Designing an antibody Fv against a Streptomyces DUF1508 domain-containing protein

Target sequence: MTVTKDVDGADGGERPDTSGARCRIDVDADGAYSWRVVAQNGRVVAVSARPYGEYGHCRSAFETLCRDHAELAGAVQHTAGGNGWMWLLRDAAGGVVAVSARPYERHSTCRAAWQRFRALLTDMVEVTGSCP

Starting Fv, numbered sequentially along each chain: VH: QVQLQESGPGLVKPSETLSLTCTVSGGFNSRDYRSWVRQPPGKGLEWIGYIDDGRSTYYNPSLKSRLTISVDMSKSQFSLTLSSATAADTAVYYCARSTPSLPPGTIDYWGQGTLVTVSS VL: DIVMTQSPLSLPVTPGEPASISCRSSQSGSYGDRPQFLAWYLQKPGQSPQLLIYLMLLRASGVPDRFSGSGSGTDFTLKISRVEAEDVGVYYCMQIRYKSSTFGQGTRLEIK

Structure prediction before any mutation:
Amino acid sequence: MTVTKDVDGADGGERPDTSGARCRIDVDADGAYSWRVVAQNGRVVAVSARPYGEYGHCRSAFETLCRDHAELAGAVQHTAGGNGWMWLLRDAAGGVVAVSARPYERHSTCRAAWQRFRALLTDMVEVTGSCP
Amino acid sequence: QVQLQESGPGLVKPSETLSLTCTVSGGFNSRDYRSWVRQPPGKGLEWIGYIDDGRSTYYNPSLKSRLTISVDMSKSQFSLTLSSATAADTAVYYCARSTPSLPPGTIDYWGQGTLVTVSS
Amino acid sequence: DIVMTQSPLSLPVTPGEPASISCRSSQSGSYGDRPQFLAWYLQKPGQSPQLLIYLMLLRASGVPDRFSGSGSGTDFTLKISRVEAEDVGVYYCMQIRYKSSTFGQGTRLEIK
Repeated sequence: MTVTKDVDGADGGERPDTSGARCRIDVDADGAYSWRVVAQNGRVVAVSARPYGEYGHCRSAFETLCRDHAELAGAVQHTAGGNGWMWLLRDAAGGVVAVSARPYERHSTCRAAWQRFRALLTDMVEVTGSCP
Repeated sequence: QVQLQESGPGLVKPSETLSLTCTVSGGFNSRDYRSWVRQPPGKGLEWIGYIDDGRSTYYNPSLKSRLTISVDMSKSQFSLTLSSATAADTAVYYCARSTPSLPPGTIDYWGQGTLVTVSS
Repeated sequence: DIVMTQSPLSLPVTPGEPASISCRSSQSGSYGDRPQFLAWYLQKPGQSPQLLIYLMLLRASGVPDRFSGSGSGTDFTLKISRVEAEDVGVYYCMQIRYKSSTFGQGTRLEIK
């Protein structure tokens, strides 16, 4: 059982109503926290690659991602079925930090989705408390 | 060329403690998770538990009351103890790792396995 | 506790034919419409298990492209597009969670 908890609510929190993307932090039945980025249209575009034992650790991890994403390596990778693509984001030590929430049919579309995700992270850095 | 090698007694008497050590050679990465998995003869895999990169331990609920996993960084080893052994604990025991290059908890390398028999 | 149920438990296959193995979780371990932390393993006779698929969808390094994974919700599938003799063994799904992980009971694939 997974329990979803909005960190900021729909329109009254740390991110102005003019923002397109939001970070949500979810907790699962084991009490493990994970972040996800939800685009303006409500679709999940990215998820944390690892769970966190505490809400604050998960939030801090996402905030660090927003500040440091330019130093992280993105890779576009085939799904095992051979007809899909996912992007993965790695830290300097090679550890997976984030993954695309879904596969894309074309490499070019997946690469564009990764580029858009980085743009979203940049915007979220400029909003104080981007994932409160 | 990282290798994992299980070691410990192959025969354990009922009610005694089952103890195993996994020796890591070829590099001890502080970010790896250290896992144990077992397989009773002729049966499937059973996840035992792991110790994470911060030394927190997480155990299969069915074994938790008898189980300890620990790490000795100075010896590049991690260990399993399972107290009050019964015949149901007879299994091949694997030590394993999860590298950060995959999502945590994904086991990407397994030791060779060692059979432990619990018998009078 | 999560229970992972595999079907079938025994799967005889003619070489060159496709194979499909199902795995069902008693609970969702994920976040809606995104990849699950689910892995598939193959244990060949006399060997330790080896990783085939991770994140439900991604093939591990060195794994032939005839292996693929899919799924949604609590239902997951491993497919082999054309079974070869070297594919004989027991296949396990594994749902990976922060505080506990669970293997399925295994599917024995055999050449008939």

All structures and binding effects here are computed predictions, not laboratory measurements.

Q: Light R97, in CDR-L3, forms a salt bridge with target D30. Is the interaction likely to be reinforced by light R97→N?

A: No, it is likely undermined, and the starting Fv remains the working design. Asparagine only grazes D30, and losing the charge pair probably explains the decline.

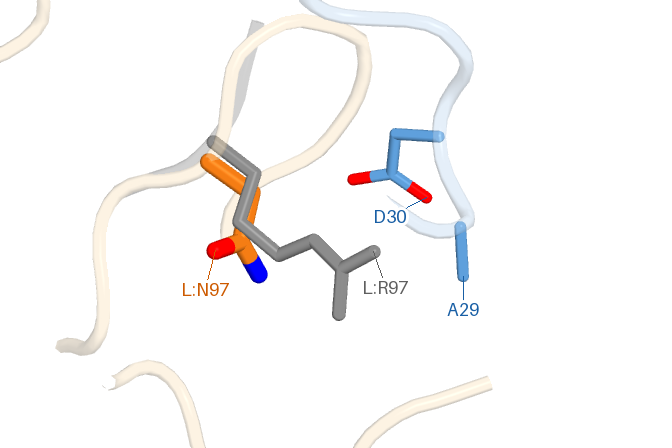
Light R97→N near target A29 and D30, with the old side chain gray, the new one orange and target residues blue. These views use one predicted model apiece and draw its polar contacts as dashes; the text goes by what most predictions agree on, which may be fewer bonds.

Q: Light S101, in CDR-L3, has no lasting target contact. Summarise the predicted binding consequence of the light S101→N variant.

A: Enhanced binding is predicted, and the edit enters the working design. Asparagine makes no lasting contact either, so the contacts do not explain the gain.

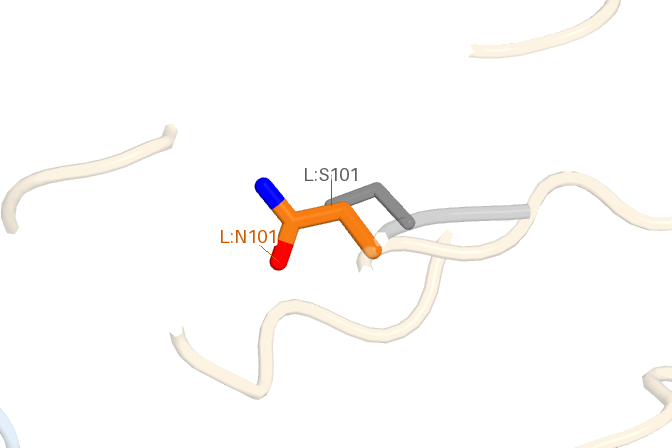
Light S101→N, with no target residue near enough to draw.

Q: Heavy G105, in CDR-H3, makes no steady contact with the target. Is the predicted effect of heavy G105→F on affinity positive, negative, or null?

A: Positive, so the edit is kept. The ring rests against target R50, while heavy P100 gains contact with target G95, and heavy P103 with target A49 and V96. Aromatic rings pair well with arginine, and replacing glycine may also steady the loop.

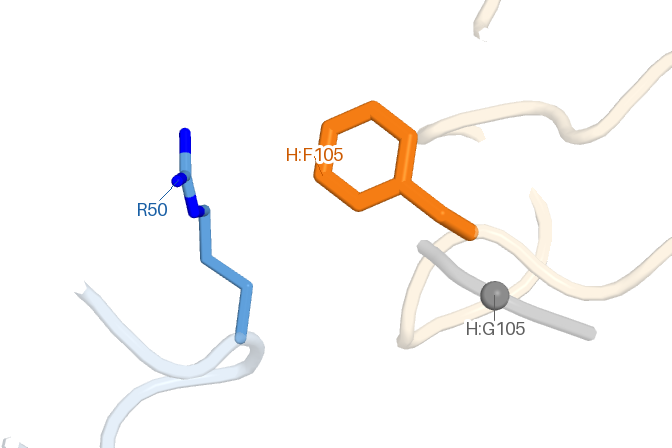
Heavy G105→F beside target R50.

Q: In CDR-L1, light R34 touches target V47 and hydrogen-bonds to S34 and the A101 backbone, while light F37 meets target P51. In CDR-L2, light L57 contacts target T79, M86 and P103 and shares a backbone hydrogen bond with A80. Is the interaction likely to be reinforced by light R34→F, F37→W and L57→N together?

A: No, it is likely left about as is, and the working design stands. Light F34 lies against target M86 and S100 through P103, and light W37 against target R50 and P51. Light N57 retains only target T79 and the A80 bond. New aromatic contacts may offset those lost.

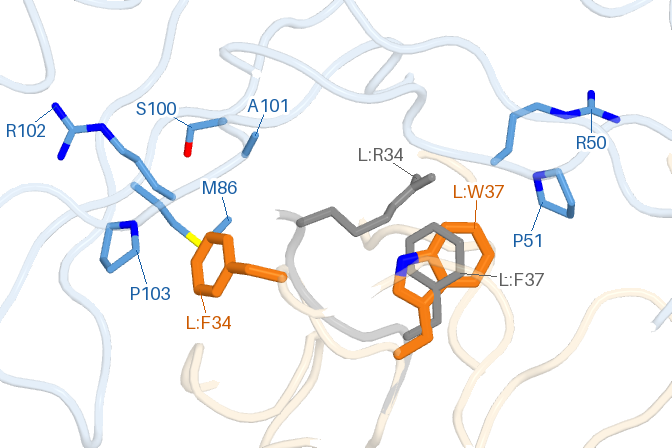
Light R34→F and F37→W with target R50, P51, M86 and S100 through P103.

Q: Light F37 touches target P51. In CDR-L2, light L58 nestles against target T79, M86 and L88, and light R59 touches target A80 and hydrogen-bonds to its backbone. Summarise the predicted binding consequence of the light F37→L, L58→M and R59→F variant.

A: Greatly reduced binding is predicted, so the edits are dropped. Light L37 loses contact, light M58 trades target T79 and L88 for Q77, and light F59 meets target T79 and A80 without the hydrogen bond. Any of these could contribute.

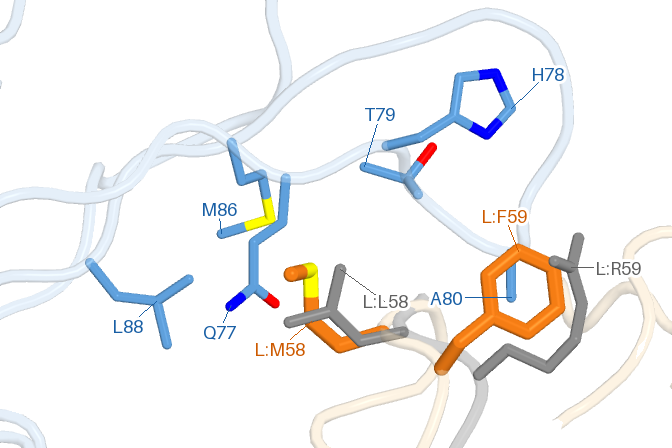
Light L58→M and R59→F with target Q77 through A80, M86 and L88.

Q: Heavy P103, in CDR-H3, contacts target A49 and V96. Light Y31, in CDR-L1, contacts target T2, D26 and R36, and light L58 meets target T79, M86 and L88. Is the predicted effect of heavy P103→I with light Y31→L and L58→V on affinity positive, negative, or null?

A: Strongly negative, and the variant is discarded. The pose moves, heavy I103 loses contact, light L31 meets target D28, and light V58 only brushes target Q77 and M86. Side-chain shape may matter as much as hydrophobicity here, though no edit is isolated.

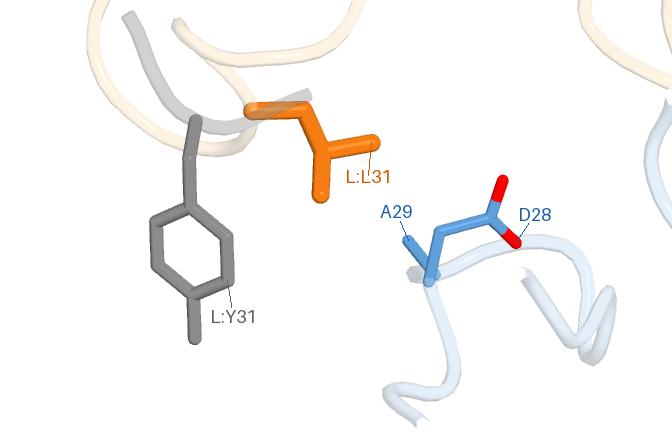
Light Y31→L near target D28 and A29, with the old binder overlaid on the new pose.

Q: Heavy Y33, in CDR-H1, hydrogen-bonds to target R50, and the backbone of heavy S101, in CDR-H3, bonds to target R90. Light Y54, in the framework, grazes target Q77. Is the interaction likely to be reinforced by heavy Y33→F and S101→H with light Y54→R?

A: No, it is likely much undermined, so the working design stays. The binder repositions and both hydrogen bonds vanish. Heavy F33 skims target R50, heavy H101 skims target G95 and V96, and light R54 makes no steady contact. A new salt bridge from heavy D53 to target R50 apparently cannot compensate.

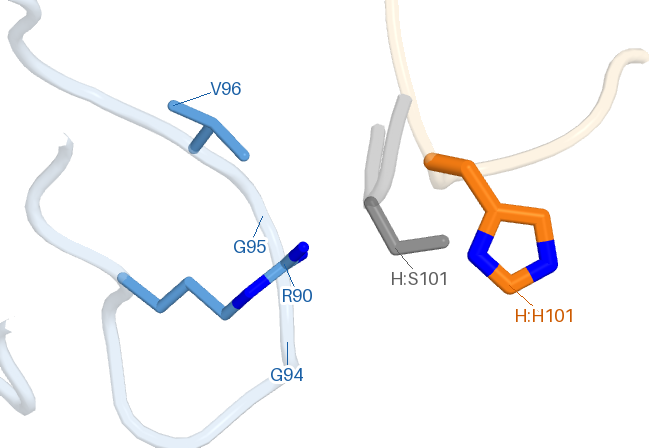
Heavy S101→H with target R90, G94, G95 and V96.

Q: Heavy Y33 hydrogen-bonds to target R50, light Y31 touches target T2, D26 and R36, and light L58 touches target T79, M86 and L88. Summarise the predicted binding consequence of the heavy Y33→F, light Y31→D and light L58→E variant.

A: Much weaker binding is expected, and nothing is kept. In a shifted pose, heavy F33 lies against target R50 and P51, light D31 loses contact, and light E58 hydrogen-bonds to target Q77. Heavy D52 and D53 gain salt bridges to target R50, but glutamate probably suits the largely nonpolar site of light L58 poorly.

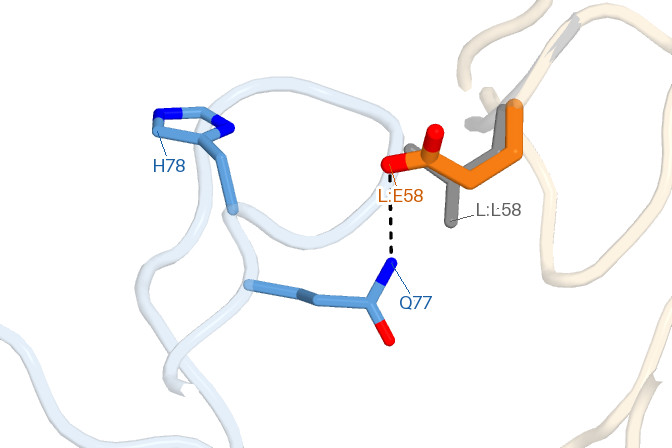
Light L58→E near target Q77 and H78, with the old binder overlaid on the new pose.

Q: Light K99, in CDR-L3, brushes target D30. Is the predicted effect of light K99→S on affinity positive, negative, or null?

A: Strongly negative, so lysine stays. Serine hydrogen-bonds to D30, but heavy P103 parts from target A49 and V96, and heavy R31 from target A93. Those losses, or the removal of positive charge beside an aspartate, may outweigh the new bond.

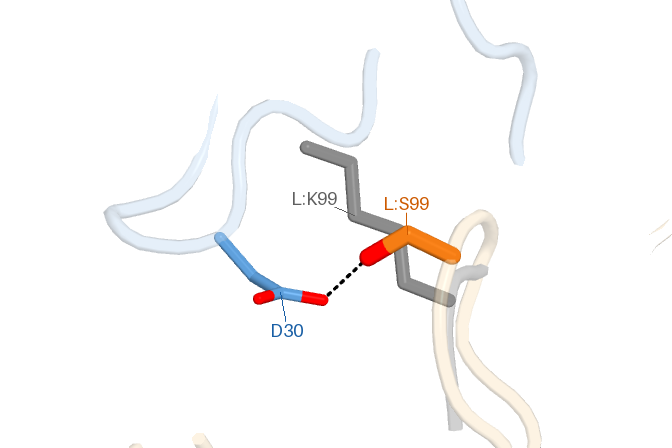
Light K99→S beside target D30.

Q: Light G29, in CDR-L1, has no lasting target contact. Is the interaction likely to be reinforced by light G29→L?

A: No, it is likely badly undermined, and glycine is retained. Leucine makes no contact, but its loop neighbours rearrange: light P35 exchanges target M86 and A101 for V47, and light Y31 bonds to the target V27 backbone. The loop may need glycine's backbone freedom.

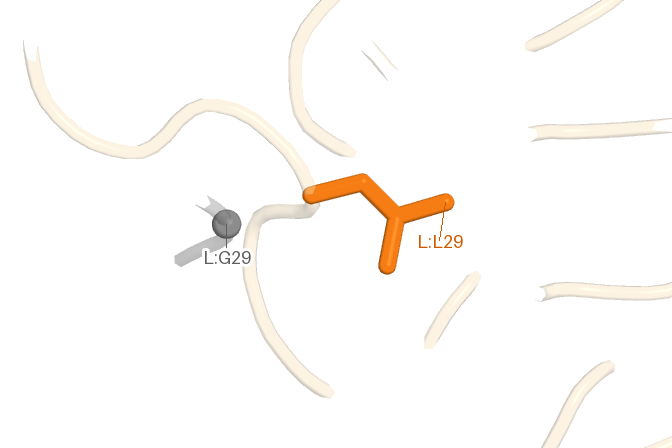
Light G29→L, with no target residue within drawing range.

Q: Heavy R31, in CDR-H1, forms a salt bridge with target D91 and touches A93. In CDR-H3, heavy P100 touches target G95 and shares a backbone hydrogen bond with V96, while heavy P103 meets target A49 and V96. Summarise the predicted binding consequence of the heavy R31→H, P100→F and P103→L variant.

A: Sharply reduced binding is predicted, and the variant is set aside. Heavy F100 and L103 preserve the prolines' contacts, but heavy H31 only grazes target A93. The missing salt bridge is a plausible cause, as is lost proline rigidity.

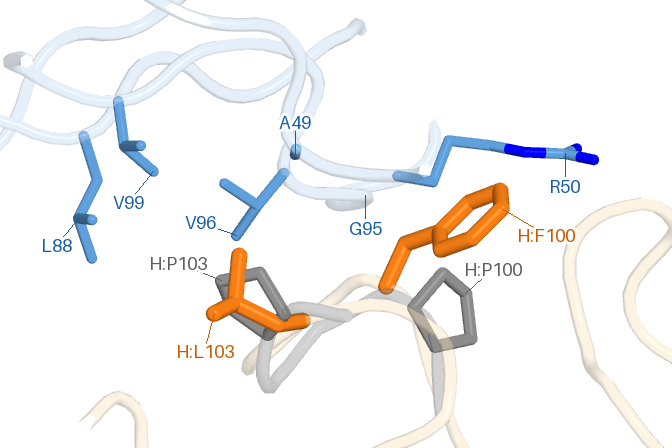
Heavy P100→F and P103→L with target A49, R50, L88, G95, V96 and V99.

Q: Light F37 rests against target P51. Is the predicted effect of light F37→R on affinity positive, negative, or null?

A: Roughly null, so phenylalanine stays. Arginine only skims target D28 and P51, while light R34 gains a salt bridge to target D26. Either the ring contributes little or nearby gains cover its loss.

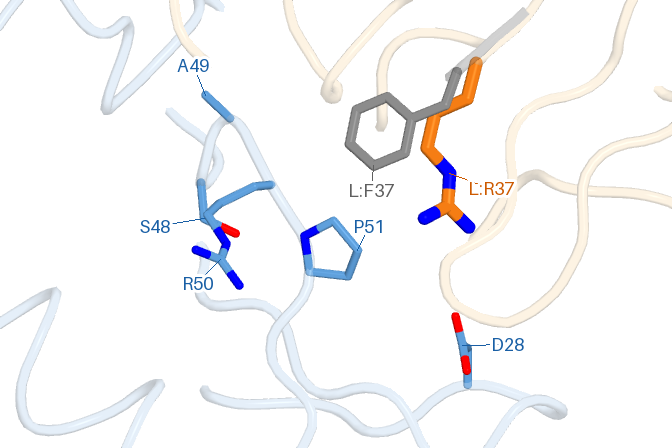
Light F37→R with target D28 and S48 through P51.

Q: Heavy S101 bonds through its backbone to target R90, light G29 has no steady contact, and light F37 touches target P51. Is the interaction likely to be reinforced by heavy S101→G with light G29→P and F37→Y?

A: No, it is likely greatly undermined, and none is adopted. Light Y37 gains hydrogen bonds to target S48 and the R50 backbone, heavy G101 keeps its bond, and light P29 remains out of contact. However, heavy P100 loses target G95 and V96. Loosening CDR-H3 or constraining CDR-L1 could be responsible.

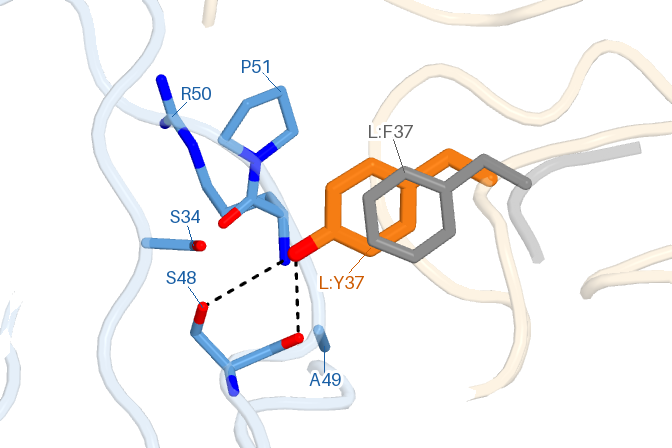
Light F37→Y with target S34 and S48 through P51.

Q: Heavy R34, in CDR-H1, and heavy S56, in CDR-H2, have no lasting target contacts, while light Y31 touches target T2, D26 and R36. Summarise the predicted binding consequence of the heavy R34→W, heavy S56→R and light Y31→P variant.

A: Enhanced binding is predicted, and all three edits join the working design. Neither new heavy residue makes steady contact. The light P31 backbone hydrogen-bonds to target R36, and light R34 gains a bond to the target A49 backbone. Proline may set CDR-L1 in a useful shape, but the credit cannot be divided.

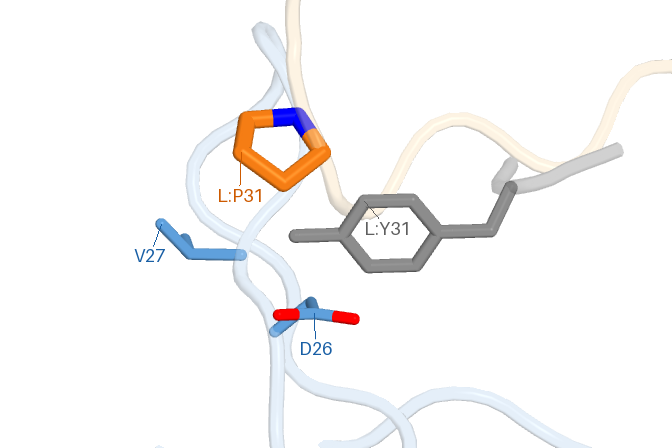
Light Y31→P near target D26 and V27, with the old binder overlaid on the new pose.

Q: Light L55, in CDR-L2, lies against target V99. Is the predicted effect of light L55→I on affinity positive, negative, or null?

A: Strongly negative, so leucine stays. Isoleucine still meets V99, though light R34 trades its bond to the target A49 backbone for one to S34. Branching nearer the backbone may fit poorly, but the contacts hardly explain so large a drop.

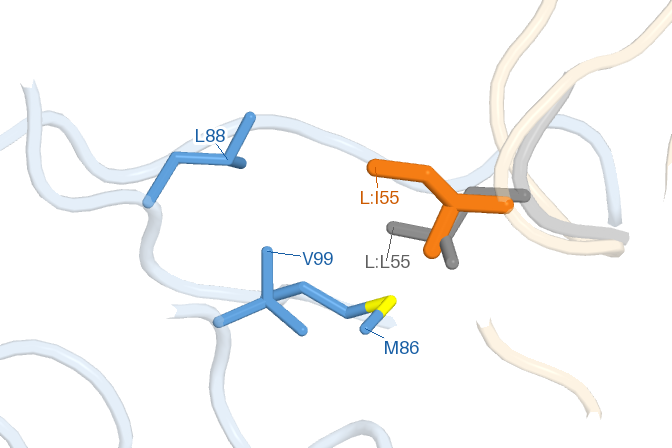
Light L55→I with target M86, L88 and V99.

Q: Light Y98, in CDR-L3, lies across target A32, P51, Y52 and G53. Is the interaction likely to be reinforced by light Y98→R?

A: No, it is likely left about as is, and tyrosine stays. Arginine covers the same residues, suggesting that a long side chain can replace the ring here.

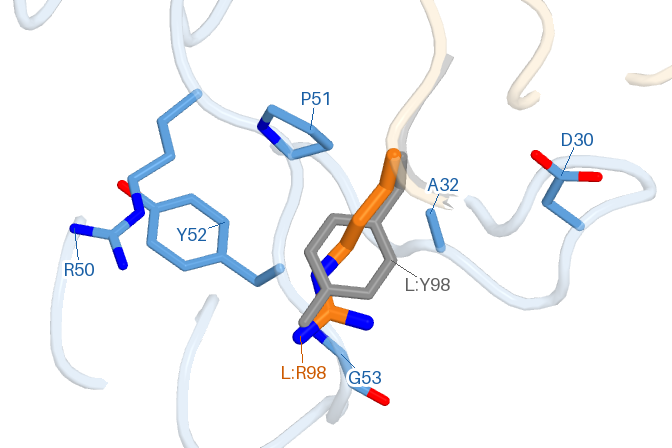
Light Y98→R with target D30, A32 and R50 through G53.

The best design carries heavy R34→W, S56→R and G105→F with light Y31→P and S101→N. It is predicted to bind far better than the start, with a confidently modelled interface.

Final Fv: VH: QVQLQESGPGLVKPSETLSLTCTVSGGFNSRDYWSWVRQPPGKGLEWIGYIDDGRRTYYNPSLKSRLTISVDMSKSQFSLTLSSATAADTAVYYCARSTPSLPPFTIDYWGQGTLVTVSS VL: DIVMTQSPLSLPVTPGEPASISCRSSQSGSPGDRPQFLAWYLQKPGQSPQLLIYLMLLRASGVPDRFSGSGSGTDFTLKISRVEAEDVGVYYCMQIRYKSNTFGQGTRLEIK

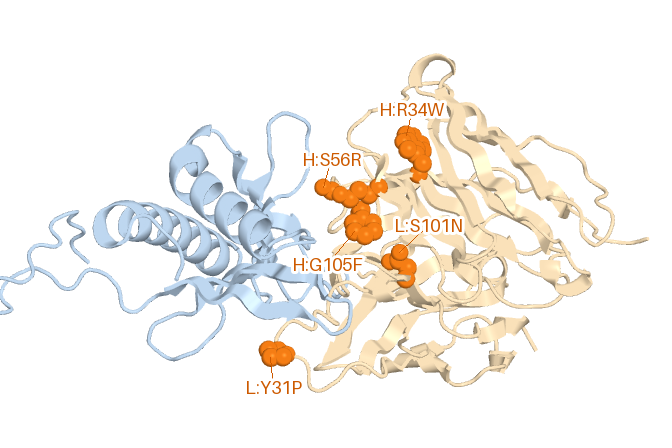
The final complex, with the target pale blue, the binder pale orange and side chains that differ from the start as orange spheres.

Against this target, the predictions favor positive side chains facing its aspartates: light R97 and K99 at target D30 and, less certainly, heavy R31 at target D91. They favor leucines at light 55 and 58 against the largely nonpolar patch of target T79, M86, L88 and V99, which light L57 also covers. Backbone hydrogen bonds join heavy P100 to target V96, heavy S101 to target R90, and light L57 to target A80. Phenylalanine is favored at heavy 105, near target R50, while light 37 and 98 each tolerate arginine in place of a ring.

The predictions argue against removing the positive charges near target D30, or replacing light G29 or L55. Changes to light L58 and heavy Y33, S101 and P103 also look risky, although these appear only in combined variants. An added hydrogen bond or salt bridge is not enough to raise predicted affinity when contacts elsewhere give way.